A lysine stands out from one helix of the target, with an aspartate a turn before it and an arginine and a valine a turn after, so that opposite charges and nonpolar surface lie close together. The target is a VapC family toxin from a type II toxin-antitoxin system of Variovorax, and the binder is a helical miniprotein of 68 residues. Every structure here is a model, and every statement about binding is a prediction drawn from the modeled interface, not a measurement.

Target sequence: MKPVIVDASAAAAWLIPDERTDAADQLYKQVRVQPGRFHAPSLWHWETGNLLLMSLRRGRLDPEQVEQGMKLLGACQIEFDPPPDARRRSAILRMAGAHQLTFYDAAYLELCVRLNGQIASTDKALLRAAQACGIERIALD

Starting binder sequence: GLTEREQRRARIRKRIKPELAHYNRERREAKESGSKARIDKAIANYFGWLLANTEEELEVLMEVEAAQ

Folding the sequences together gives this model.
Amino acid sequence: MKPVIVDASAAAAWLIPDERTDAADQLYKQVRVQPGRFHAPSLWHWETGNLLLMSLRRGRLDPEQVEQGMKLLGACQIEFDPPPDARRRSAILRMAGAHQLTFYDAAYLELCVRLNGQIASTDKALLRAAQACGIERIALD
Amino acid sequence: GLTEREQRRARIRKRIKPELAHYNRERREAKESGSKARIDKAIANYFGWLLANTEEELEVLMEVEAAQ
């Protein structure tokens, strides 16, 4: 069973009613019950926390929905990659340059390549880069 | 005879089937209503239910869904 790198955009599909799909619901249940399969950079915590904060400020979620969102995230069985050393940071930077990604998106791509994994994301730039690297995506639509 | 695990999972399945039908129906009816408030509430109820289930109970839920 191939590892799956979970982009923060995939979590948005769990947290925000307007973005939910049957495929995203199925992914969430898998994340809850399949330890060792799902991975992300530790950056994921900050991105998903900021997602909830911005959703509250923009009126997409109310405080009760934010509280539920925090619980949903806390129940995930995701293995978080340790902070990158200098060699890995250089590899991430090279990938960012090669694929015109932010450094943050490239961290997900680098992890996916290193683990020979699949990617779960709705970020078009990240998905395009993953496809160029021969990485299969998990359908979220 | 059935093992303790098999008996436990059978009890979970018996409970989960009608609960799943309830939450699926609630979300469907909310969507048909066009009311954002009803849709948001139905979704919150569904995910609250998912949070209340253990890992084993969610495994059984996924088995029930796959059999439908």

That lysine is the target's Lys29. The binder's second helix runs from the target's Pro17 and Arg20 across to Lys71 and Leu72, while its third lies along Gln26, Lys29, Gln30, Arg32 and Val33. Each design is made from the best one so far, called the parent, and is compared with it. All edits are to the binder.

The first design carries Leu51Val, in the second helix, where the leucine rests against the target's Lys71 and Leu72. Computed binding goes down. Valine touches the same residues, but elsewhere the binder's Glu55, Met62 and Glu65 lose their contacts with the target's Val33, Gln30 and Gln26, respectively. The shorter side chain may seat the binder a little differently, with effects that reach the third helix.

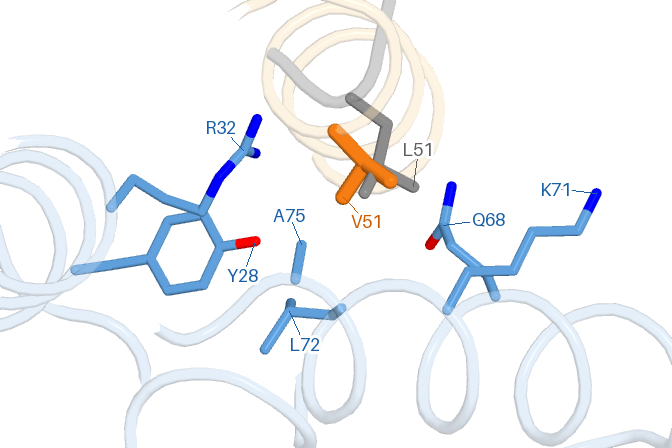
Leu51Val beside the target's Lys71 and Leu72, with the old side chain in gray, the new one in orange and target residues in blue. Dashes in these pictures mark polar contacts in a single prediction; the text counts only contacts that most of the models share.

Leu61Asp puts an acid in the third helix, in place of a leucine that only grazes the target's Lys29. Predicted affinity falls steeply. The aspartate does form a salt bridge with Lys29, while the binder's Met62 slips off the target's Gln30. A new ion pair need not be a net gain: aspartate is costly to strip of water and is a poor helix former, and the leucine may have been supporting the binder's own packing.

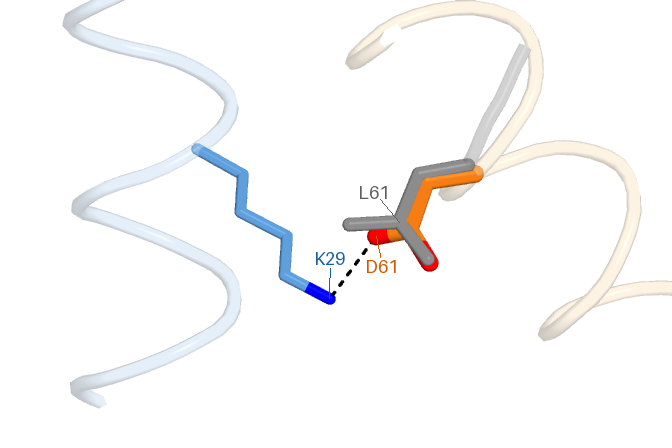
Leu61Asp and the target's Lys29.

The next edit is Leu50Phe. This leucine, late in the second helix, leans on the target's Lys29 and makes a backbone hydrogen bond to its Arg32. The edit is predicted to be severely damaging. The model cannot place the variant reliably on the target, so there are no new contacts to read. A plausible explanation is that the space accepts a leucine but not a larger, rigid ring.

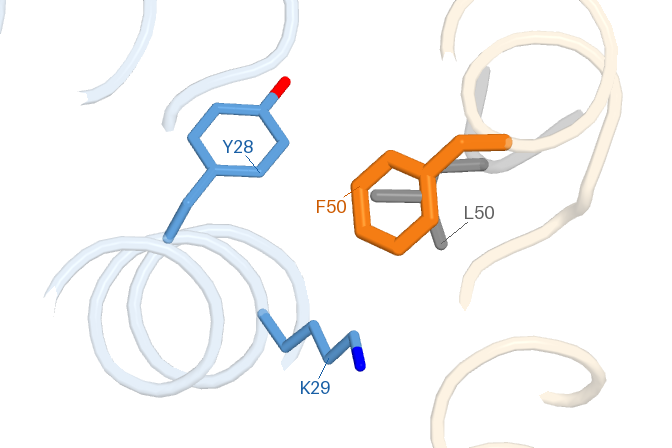
Leu50Phe with the target's Tyr28 and Lys29.

One turn earlier, Tyr46Asn replaces a ring that lies against the target's Asp25. This design is predicted to bind far more weakly, and its position on the target becomes uncertain. Asparagine is small and polar, and probably cannot supply the broad surface that tyrosine offers to the target or to the rest of the binder.

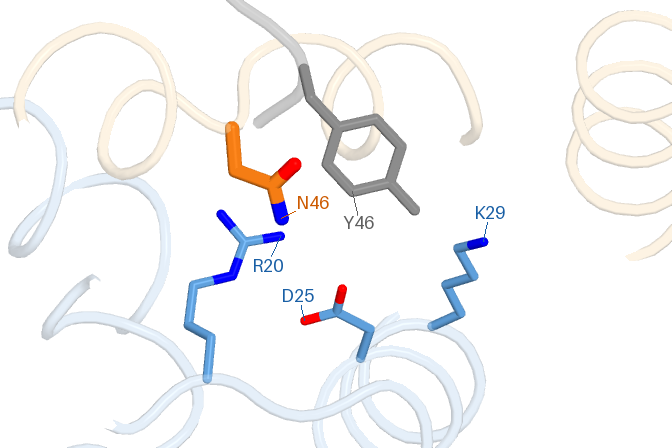
Tyr46Asn near the target's Arg20, Asp25 and Lys29.

Glu59Asp shortens a third-helix side chain that sits against the target's Val33. The result is inferior by the score. The charge is the same, but the aspartate now only brushes the valine. The extra methylene of glutamate probably matters, both for its reach and because glutamate is the more comfortable of the two in a helix.

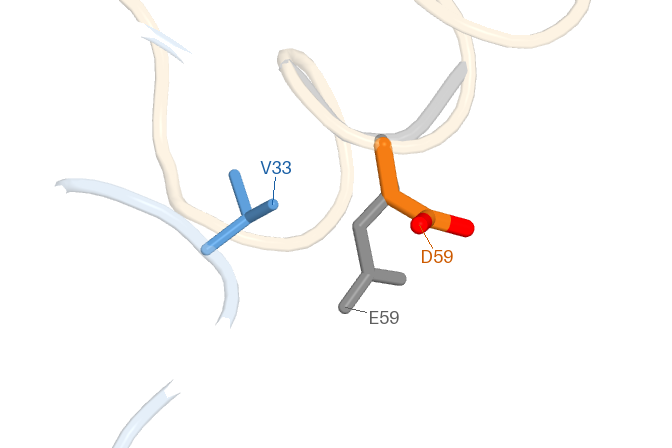
Glu59Asp next to the target's Val33.

Ala44His alters a second-helix residue whose only link to the target is a backbone hydrogen bond with Gln68. Predicted affinity rises. The histidine keeps that bond, adds a side-chain hydrogen bond to Gln68, and settles against both Gln68 and the target's Glu64. A polar ring seems to suit this polar patch, covering surface that alanine cannot reach, even though the binder's Met62 loses touch with the target's Gln30. This design becomes the parent.

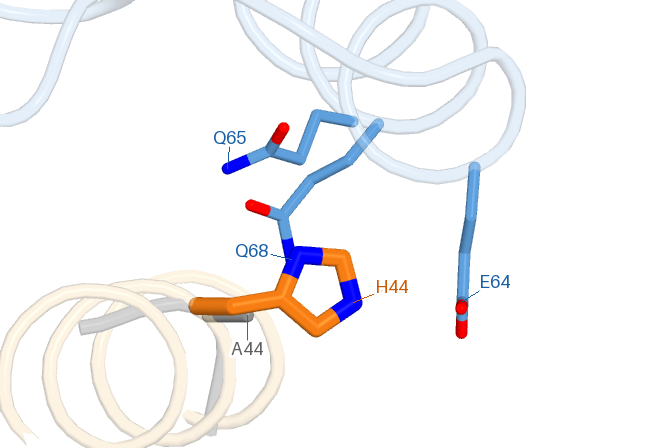
Ala44His among the target's Glu64, Gln65 and Gln68.

At the start of the third helix, Glu55Arg reverses the charge of a residue that contacts the target's Val33. The edit is predicted to be tolerated, with no clear gain. Arginine lies against Val33 and the target's Pro35 and donates a hydrogen bond to the Val33 backbone, and the binder's Arg27 is no longer close to the like charge of the target's Arg20. These apparent benefits do not explain the flat result, and the parent is kept.

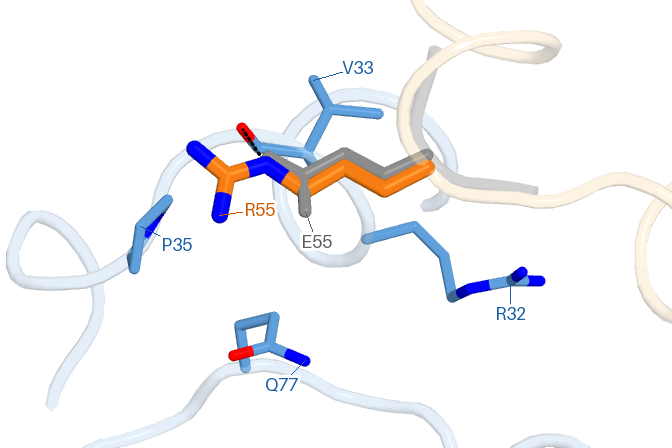
Glu55Arg with the target's Arg32, Val33, Pro35 and Gln77.

The following design combines Ile43Ser with Glu65Gln. In the parent, the isoleucine of the second helix covers the target's Pro17 and Arg20, and the glutamate of the third forms a salt bridge with its Lys29. Computed binding drops. Serine exchanges the nonpolar contacts for a hydrogen bond to Arg20, and glutamine holds Lys29 by a neutral hydrogen bond. The binder's Met62 regains the target's Gln30 and the crowding of arginines eases, evidently without making up the difference. This design alone cannot say which edit is responsible.

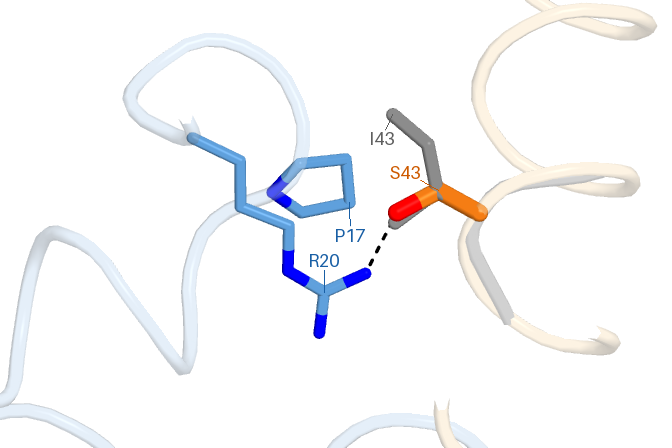
Ile43Ser beside the target's Pro17 and Arg20.

Tyr46Lys returns to the tyrosine, which in the present parent makes only glancing contact with the target's Asp25 and Lys29. Predicted affinity falls sharply. No dependable bound structure emerges, although a lysine might in principle pair with Asp25. Since asparagine and lysine both fare badly in place of a residue so lightly engaged with the target, the ring may serve chiefly to hold the binder in shape.

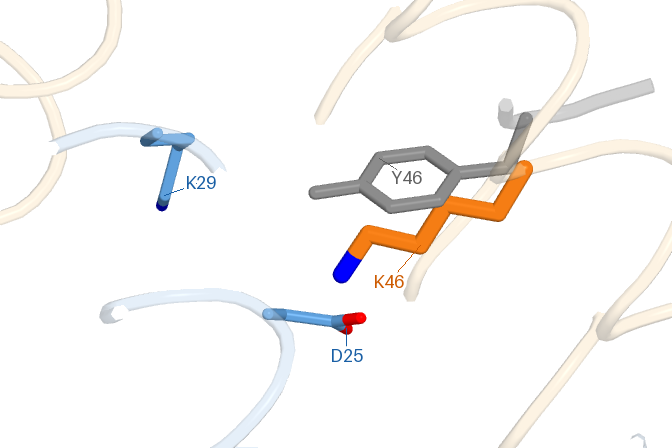
Tyr46Lys near the target's Asp25 and Lys29.

Leu51Ile puts an isomer in place of the leucine that meets the target's Lys71 and Leu72. The variant is predicted to bind more weakly. Isoleucine retains both neighbors and also reaches the target's Gln68, so the contacts alone do not account for the loss. Valine and isoleucine both branch next to the backbone, which suggests that this position prefers the shape of leucine, or its greater ease in a helix.

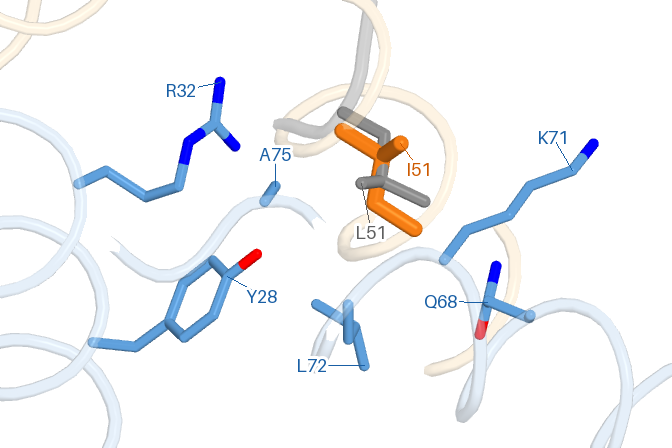
Leu51Ile with the target's Gln68, Lys71 and Leu72.

Glu55Pro and Leu58Ile come together in the third helix, where the glutamate touches the target's Val33 and the leucine rests on its Arg32 and Val33. The pair is predicted to be advantageous. Proline keeps the contact with Val33, and isoleucine adds Lys29 to the leucine's partners. Proline is often well suited to the first turn of a helix and may steady it, while isoleucine may fit better against the nonpolar stems of the lysine and arginine. The credit cannot be divided, and both edits pass into the new parent.

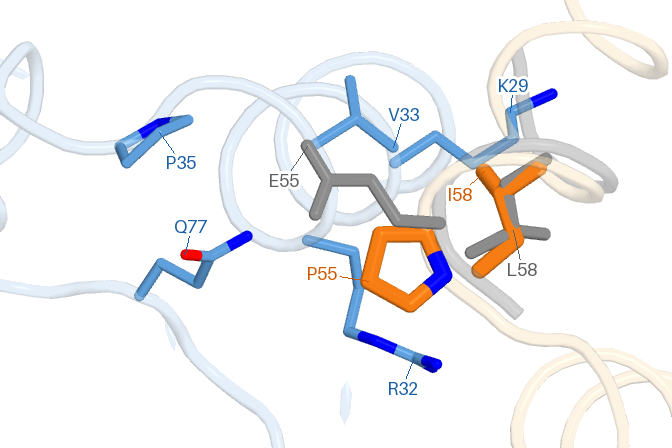
Leu58Ile and Glu55Pro along the target's Lys29, Arg32 and Val33.

Ile43Ser appears again, now with Asn53Lys. The isoleucine lies on the target's Pro17 and Arg20, and the asparagine, in the loop between the second and third helices, makes a backbone hydrogen bond to the target's Arg32. Computed binding is essentially unchanged. Serine again bonds to Arg20, and lysine preserves the backbone bond. The binder's Pro55 leaves Val33, but its Arg27 and Asp40 move clear of like charges on the target's Arg20 and Asp18, so gains and losses may cancel. The parent stays. The result also hints that Glu65Gln caused the earlier loss, though the partner edit and the parent both differ.

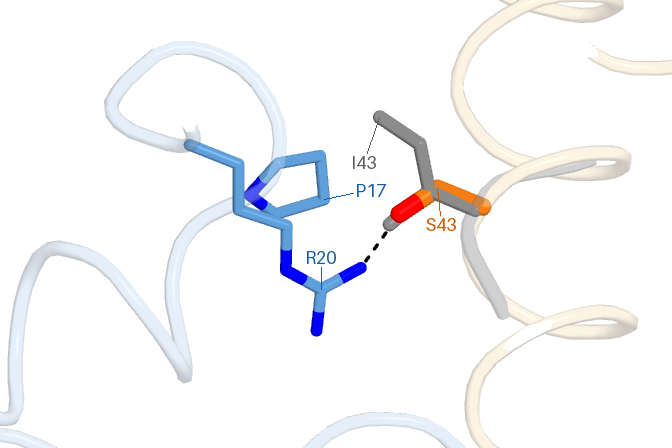
Ile43Ser with the target's Pro17 and Arg20.

Ile58Ala trims to a methyl group the side chain that spans the target's Lys29, Arg32 and Val33. This design is far inferior by the score, and the model finds no convincing way to dock it. With leucine and isoleucine both accommodated here, the likely requirement is enough hydrophobic bulk to fill the space between those target side chains.

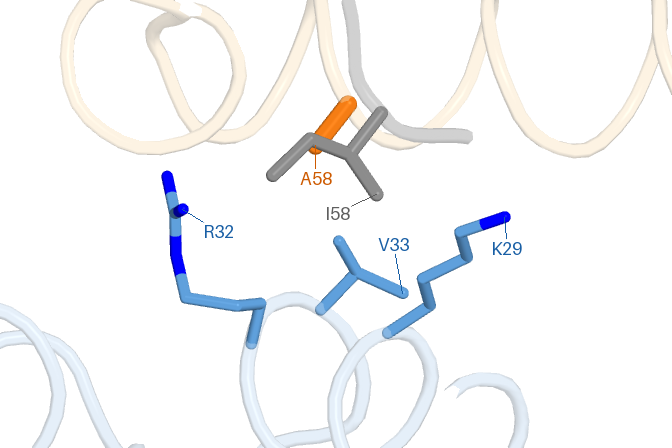
Ile58Ala facing the target's Lys29, Arg32 and Val33.

Phe47Lys brings a charge to the second helix, replacing a ring that lies against the target's Arg20 and Leu72. The design is predicted to bind more tightly. The lysine still touches Leu72 and forms a salt bridge with the target's Asp25, and another appears between the binder's Lys36 and the target's Asp18. Lysine probably suits this mixed surface because its hydrocarbon stem can serve the leucine while its charged tip serves the acid. The edit is carried forward.

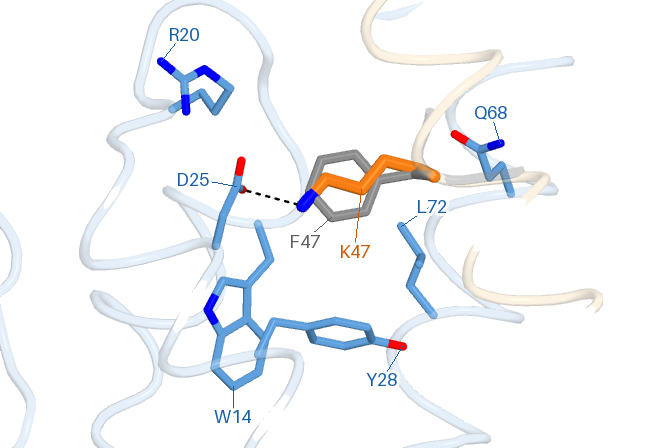
Phe47Lys among the target's Arg20, Asp25, Tyr28 and Leu72.

Asp40Gln is paired with Pro55Trp. The aspartate, in the second helix, sits on the target's Pro17 and near the like charge of its Asp18, while the proline now just skims the target's Arg32, Val33 and Gln77. Computed binding goes down a long way, and no trustworthy arrangement of the complex is found. The large indole may crowd the target or unsettle the start of the helix, but neither edit is tested alone, and the loss of the aspartate could also contribute.

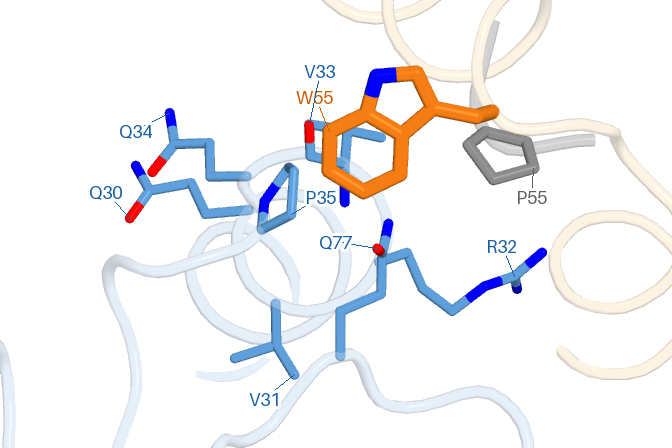
Pro55Trp laid onto the parent's pose, near the target's Arg32, Val33 and Gln77.

His44Tyr comes with Asn53Gln. The histidine contacts the target's Glu64 and Gln68, hydrogen bonding to the latter through both side chain and backbone, and the asparagine has its backbone bond to the target's Arg32. Predicted affinity holds about level. Tyrosine gives up the side-chain bond but extends to the target's Gln65, and glutamine keeps the link to Arg32. Elsewhere the binder's Glu59 gains contact with Val33, while its Lys36 and Met62 lose Asp18 and Gln30. The exchanges appear to balance, and the parent is retained.

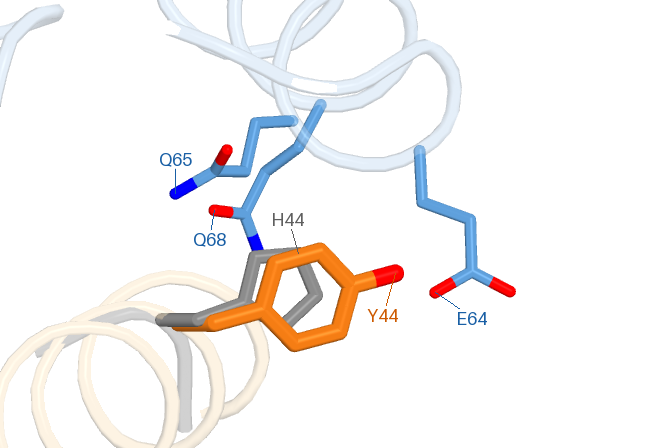
His44Tyr with the target's Glu64, Gln65 and Gln68.

The best design overall carries Ala44His, Phe47Lys, Glu55Pro and Leu58Ile. It is predicted to bind far more tightly than the starting binder, and its interface is modeled with confidence.

Final binder sequence: GLTEREQRRARIRKRIKPELAHYNRERREAKESGSKARIDKAIHNYKGWLLANTPEEIEVLMEVEAAQ

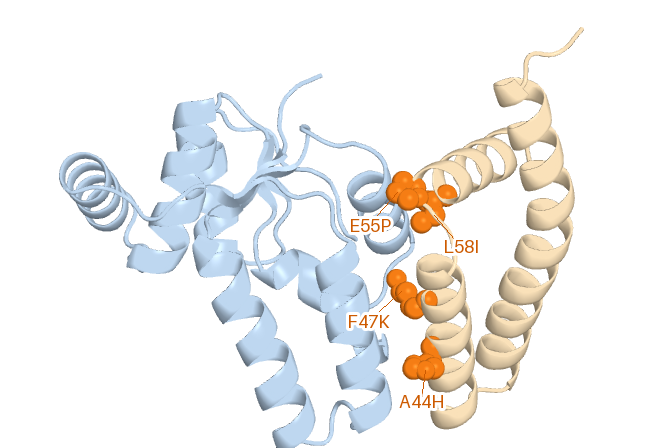
The whole final complex, with the target in pale blue, the binder in pale orange and the side chains that differ from the start as orange spheres.

For this target, the predictions favor well-fitted aliphatic side chains at the heart of the interface: leucine at binder position 50 against the target's Tyr28 and Lys29, leucine at 51 against Lys71 and Leu72, and isoleucine at 58 across Lys29, Arg32 and Val33, together with proline at 55. Around these they favor polar groups matched to their neighbors: lysine at 47 for the target's Asp25, histidine or perhaps tyrosine at 44 for Glu64 and Gln68, and probably glutamate at 65 for Lys29. Position 53 binds through its backbone and appears to accept various polar side chains, while Tyr46, Glu59 and Leu61 are best left in place.

The predictions weigh against a phenyl ring at binder position 50, branching next to the backbone at 51, a small residue at 58, aspartate at 59 or 61, and asparagine or lysine at 46. Tryptophan at 55 with glutamine at 40 is also disfavored. A new salt bridge is favored where, as at 47, the side chain also keeps a nonpolar contact with the target, but it offers no assurance of tighter predicted binding on its own.